The starting design was a helical minibinder of 64 residues, modelled with its first two helices against the strands and adjoining loops of its target, the EIIB type-1 domain of the Staphylococcus aureus PTS system MurNAc-GlcNAc-specific EIIBC component.

Target sequence: QQLAERIIAAVGGMDNIDSVMNCMTRVRIKVLDENKVDDQELRHIDGVMGVIHDERIQVVVGPGTVNKVANHMAELSGVKLGD

Starting binder: SSEAEEQAMINAMADDLVDTVNQLEKQGQGSPEVLHRVAMSHPKKVIEMLEKRGDKKILAIANA

The two are predicted to dock like this:
Amino acid sequence: QQLAERIIAAVGGMDNIDSVMNCMTRVRIKVLDENKVDDQELRHIDGVMGVIHDERIQVVVGPGTVNKVANHMAELSGVKLGD
Amino acid sequence: SSEAEEQAMINAMADDLVDTVNQLEKQGQGSPEVLHRVAMSHPKKVIEMLEKRGDKKILAIANA
Repeated sequence: QQLAERIIAAVGGMDNIDSVMNCMTRVRIKVLDENKVDDQELRHIDGVMGVIHDERIQVVVGPGTVNKVANHMAELSGVKLGD
Repeated sequence: SSEAEEQAMINAMADDLVDTVNQLEKQGQGSPEVLHRVAMSHPKKVIEMLEKRGDKKILAIANA
């Protein structure tokens, strides 16, 4: 749960999150304002193995973690998991 | 059946690992340490599947 909270903060807080979804190992986050994303903070979170910037910010957390993190982020941010 | 479902999951994870590695490298974020950590977060059967496919890049990353 701390991993989800740290990712939310690093991408500009829950008000900056438009949607959260996941694939097998990555949490994919659509943000409202990319300028609020602190890329270096995000990359330094324990449990984040990498960050890929595309139309969504893709946070690599691994296959054993991804579903829990995505669900926690959706719950904490008040957004639905998925598109 | 459960065997077919497991095989489909292993194939999907293998495809995802290859894509993740390629995307990290494309963006200059694919240090050997990062790529090894990503690969080793996957079940052993996923690495074995990629060995069977002949993916020398993933094998080298996993063995690093």

Every structure and every verdict on binding here came from prediction, not measurement.

Along binder helix 1, Ala12, Met13 and Asp16 lay against target Met24. Asp16 also hydrogen-bonded to target Thr25, and it joined Asp19 and Thr20 in a polar cluster around target Arg26. Gln23, Leu24 and Gln27 gathered on target Ile52, and Gln29, in the following loop, reached target Arg43. From helix 2, Arg37, Val38 and Ser41 covered target Met49, while His42, just beyond, rested on target Thr25 and Pro63. Each step mutated the best design so far, the template.

## Step 1: M40K+H42F

M40K+H42F was flagged for a predicted loss of affinity. Binder position 40 had no stable contact as either residue, and Phe42 kept the histidine's place against target Thr25 and Pro63. Elsewhere, binder Thr20 gained a hydrogen bond to target Thr25, but packing on target Arg26 and Arg43 thinned. Neither mutation could be blamed alone, and the start remained the template.

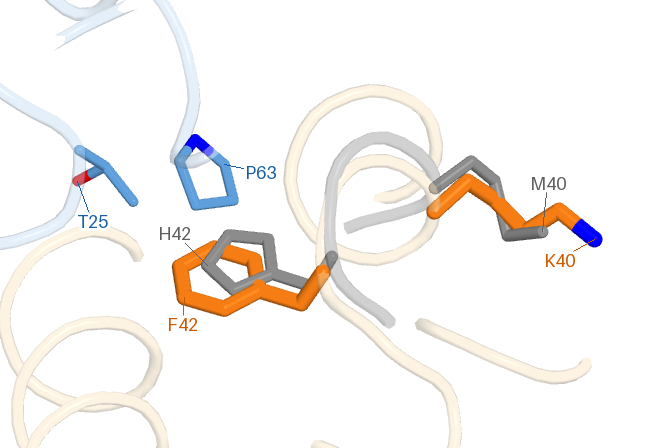
H42F and M40K are shown with target Thr25 and Pro63, with old side chains gray, new ones orange and target residues blue. Only one of the repeated predictions is pictured each time, with dashes for its possible hydrogen bonds; the text follows the consensus of the predictions, so the two can differ.

## Step 2: Q23R+L50M+E51K

With Q23R+L50M+E51K, predicted binding improved. Binder Arg23 stayed on target Ile52 and added a salt bridge to target Asp54, although it brought positive charge near target Arg26. Binder Gln29 traded its hydrogen bond with target Arg43 for one to the backbone of target Val51. The salt bridge was a tempting explanation, since binder positions 50 and 51, in helix 3, made no lasting contact, but this step did not isolate it. All three mutations entered the template.

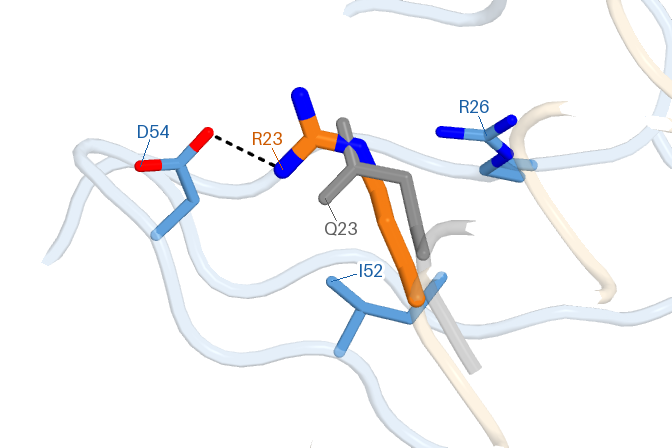
Q23R is shown with target Arg26, Ile52 and Asp54.

## Step 3: D16Y+T20V+Q27I

Here D16Y+T20V+Q27I was examined, and computed binding was greatly diminished. No reliable pose emerged. The old side chains had made polar bonds to target Thr25, Arg26 and the backbone of His53, and their more hydrophobic replacements probably could not sustain that network. The template stayed.

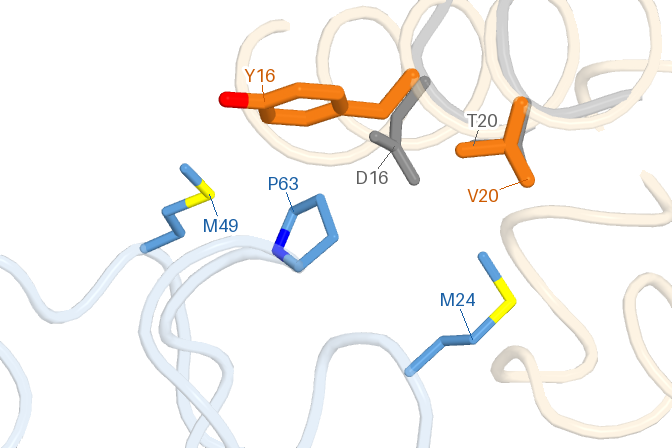
D16Y and T20V are shown with target Met24, Met49 and Pro63, the old binder overlaid on the new pose.

## Step 4: R23E+S41A+H42F

Swapping in R23E+S41A+H42F left a much weaker predicted binder. Binder Glu23 still lay on target Ile52 but could not pair with target Asp54, while Ala41 kept target Met49 and Phe42 touched target Thr25 and Pro63. Helix 1 also lost contacts, including the salt bridge from Asp19 to target Arg26, which suggested a looser fit beyond the mutated sites. The set was dropped.

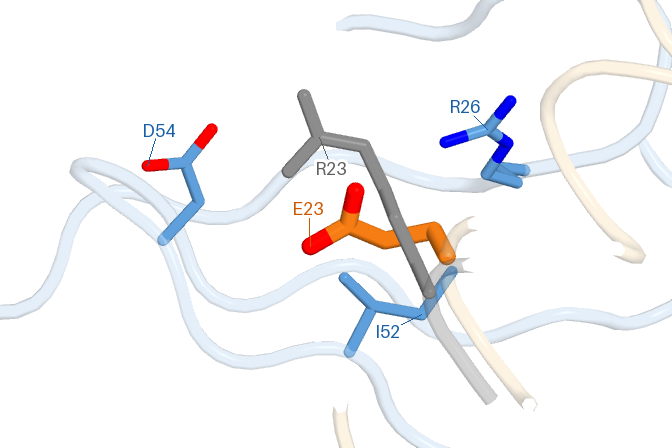
R23E is shown with target Arg26, Ile52 and Asp54.

## Step 5: A12F+M13V+R23W

A12F+M13V+R23W raised a flag for a large predicted loss of affinity, and was discarded. The binder could not be placed with confidence. Phenylalanine may have crowded target Met24 where alanine had fitted, valine is a poorer helix former than methionine, and tryptophan could not replace the salt bridge to target Asp54. Any of these might have contributed.

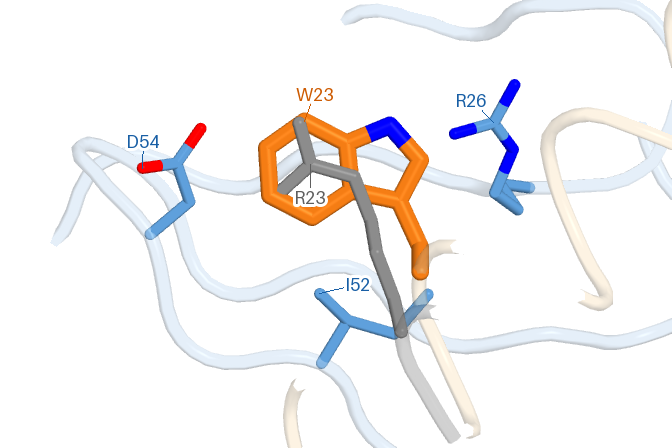
R23W is shown with target Arg26, Ile52 and Asp54.

## Step 6: R23A+Q29H+S41A

With R23A+Q29H+S41A, modelled binding weakened. The alanines still touched target Ile52 and Met49, but the bridge to target Asp54 was gone. Binder His29 hydrogen-bonded to target Arg43, whereas the glutamine had bonded to the backbone of target Val51. Binder Asp19 also lost target Arg26, and Val38 lost target Met49, so several small losses may have added up. Nothing was carried forward.

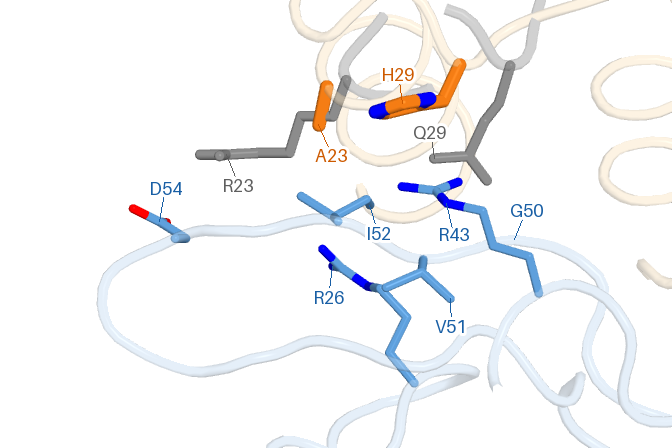
Q29H and R23A are shown with target Arg26, Arg43, Val51, Ile52 and Asp54.

## Step 7: D16W+T20Y+L24V

This step examined D16W+T20Y+L24V, and predicted binding fell steeply. There was no trustworthy pose to inspect. Bulky aromatics had replaced the short polar partners of target Arg26, and valine offered less reach toward target Gly50 and Ile52 than leucine, so both polar pairing and fit plausibly suffered. The template stood.

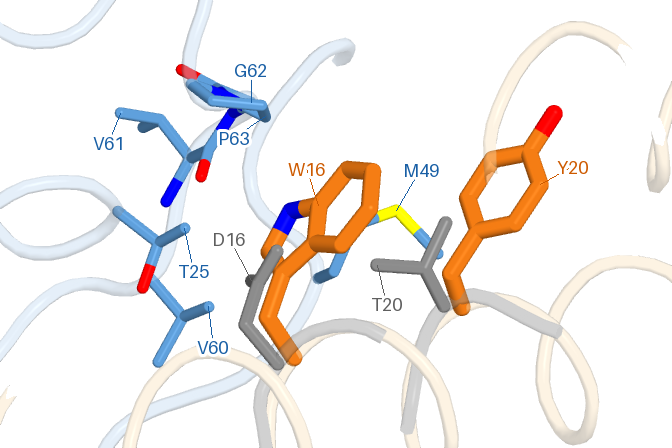
D16W and T20Y are shown with target Thr25, Met49, Val60 and Pro63, the old binder overlaid on the new pose.

## Step 8: Q29H+V38I

Swapping in Q29H+V38I gave a stronger predicted binder. Binder His29 again exchanged the bond to target Val51 for one to target Arg43. Ile38, a methylene larger than valine, reached target Val60 as well as Met49, perhaps filling that hydrophobic patch better. The credit could not be divided, and both mutations joined the template.

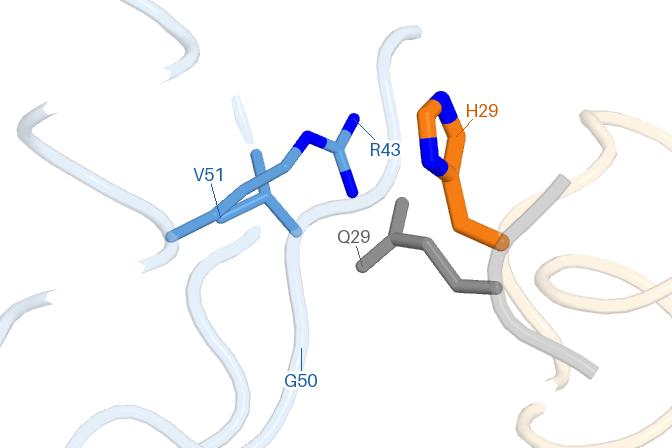
Q29H is shown with target Arg43, Gly50 and Val51.

## Step 9: R23Q+H29Q+I38V

R23Q+H29Q+I38V registered as roughly neutral for predicted affinity, so the template was kept. These reversions gave up the bridge to target Asp54, the hydrogen bond to target Arg43 and a contact with target Val60, while binder Gln29 regained the backbone of target Val51. The variant differed from the start only by L50M+E51K, which cast doubt on crediting the earlier gains to the new interface contacts. The helix 3 pair may have mattered in a way the contacts did not explain.

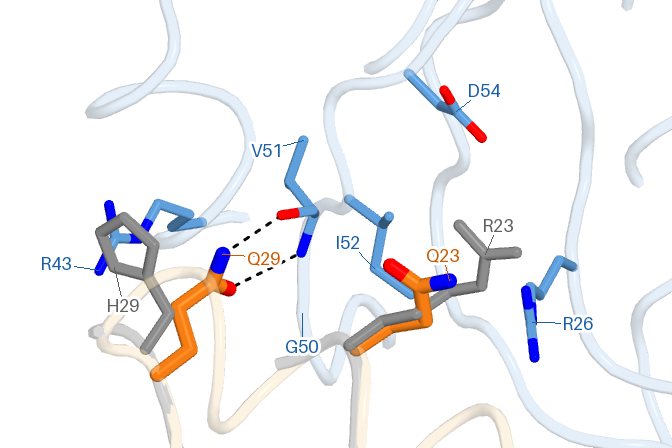
H29Q and R23Q are shown with target Arg26, Arg43, Val51, Ile52 and Asp54.

## Step 10: H29A+H42Y

With H29A+H42Y, computed binding weakened. Binder Tyr42 packed against target Thr25 and hydrogen-bonded to it, where histidine had only grazed the loop. Ala29, however, lost the hydrogen bond and nearly all contact with target Arg43. That loss may have outweighed the new bond, or the larger ring may have carried its own cost. Neither mutation was kept.

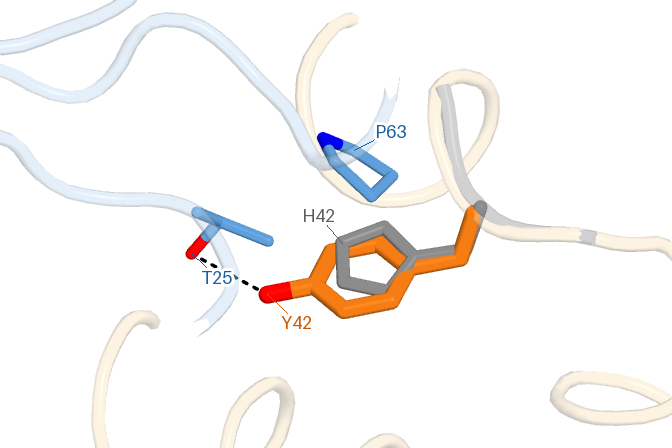
H42Y is shown with target Thr25 and Pro63.

## Step 11: D16S+Q27M+S41M

Here D16S+Q27M+S41M was tested, and predicted binding was sharply reduced, with no dependable pose. Serine lacked the aspartate's charge for target Arg26, and methionine lacked the amide that had bonded to the backbone of target His53. Binder Met41 may also have been too large beside target Met49. The template was unchanged.

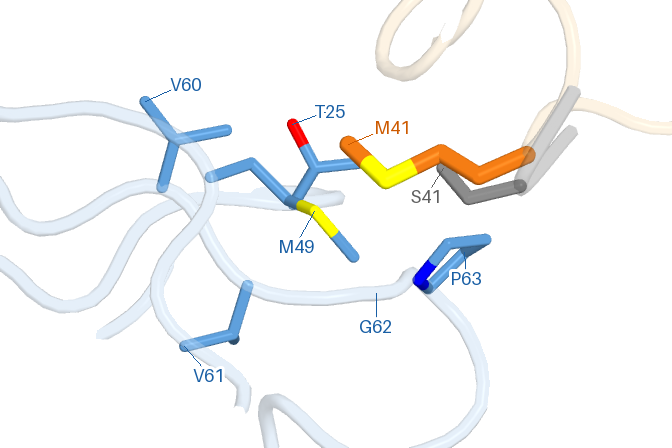
S41M is shown with target Thr25, Met49, Val60 and Pro63.

## Step 12: R23E+S41A

Swapping in R23E+S41A left an about equally good binder by prediction, and the pair was not adopted. Packing on target Ile52 and Met49 survived. The salt bridges from binder positions 23 and 19 disappeared, perhaps offset as Met13 and His42 settled on target Pro63. The contrast with step 4 threw suspicion on H42F, although the templates differed.

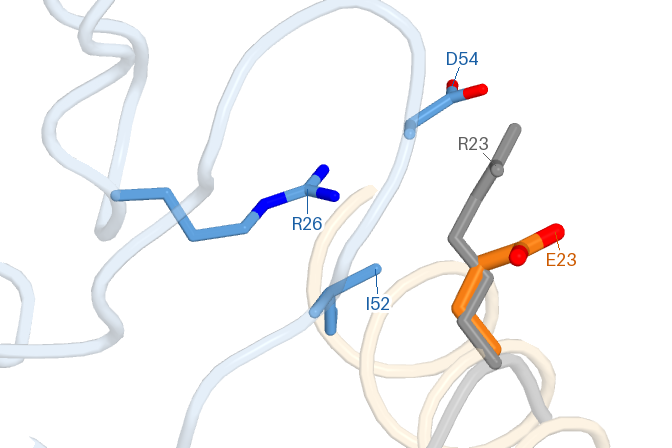
R23E is shown beside target Arg26, Ile52 and Asp54.

## Step 13: D16Y+T20D

D16Y+T20D was flagged for a severe predicted loss of affinity, and was rejected. The pose was again uncertain. An aspartate at binder position 20 apparently could not stand in for the one removed a helical turn earlier, suggesting that target Thr25 and Arg26 needed well-placed partners and not just nearby negative charge.

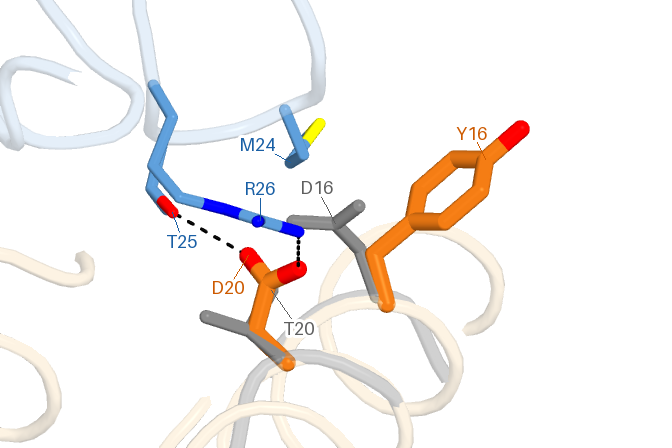
T20D and D16Y are shown with target Met24, Thr25 and Arg26, the old binder overlaid on the new pose.

## Step 14: M40Q+K44P+A60R

With M40Q+K44P+A60R, predicted binding improved slightly, and all three were kept. None of these binder positions held a stable target contact before or after, though Met13 gained packing on target Pro63. Proline can suit the first turn of a helix and may have steadied helix 3, but the contacts offered no direct explanation.

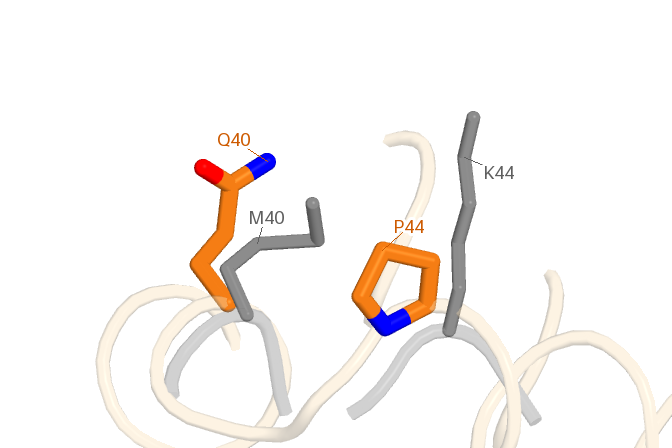
M40Q and K44P are shown, with no target residue near enough to draw.

## The best design and what the target favored

The step 14 design was the best overall. It carried Q23R+Q29H+V38I+M40Q+K44P+L50M+E51K+A60R and was predicted to bind far better than the start, with moderate confidence in its interface.

Final binder: SSEAEEQAMINAMADDLVDTVNRLEKQGHGSPEVLHRIAQSHPPKVIEMMKKRGDKKILRIANA

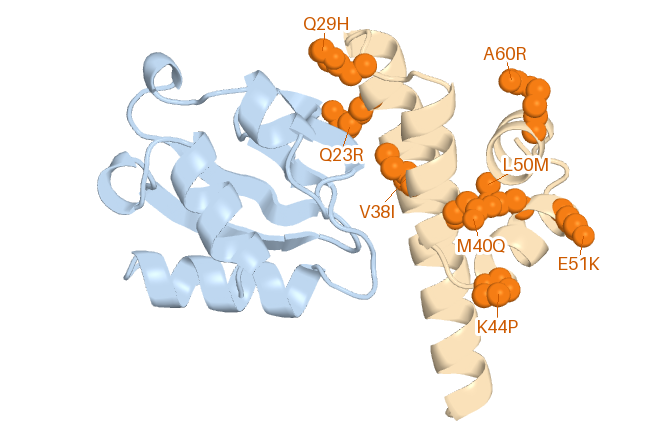
The final complex is shown with the target pale blue, the binder pale orange and side chains that differ from the start as orange spheres.

The predictions favored short polar residues facing target Thr25 and Arg26, namely binder Asp16 and Thr20, with Asp19 in a more dispensable role. They also favored keeping binder Leu24 and Gln27 on target Ile52, with the glutamine bonded to the backbone of target His53. Binder position 29 suited histidine or glutamine beside target Arg43. The patch at target Met49 and Val60 suited isoleucine or valine at binder position 38, flanked by a small residue at 41 and by Arg37, which in the final model also paired with target Asp46. Binder position 23 accepted arginine, glutamine or glutamate, so its packing on target Ile52 seemed more important than its charge.

The predictions disfavored every variant that replaced binder Asp16, put phenylalanine or tyrosine at 42, added bulk at 12 or 41, or cut 23 or 29 down to alanine. Those mutations always came with others, so each was a reason for caution and not an isolated cause.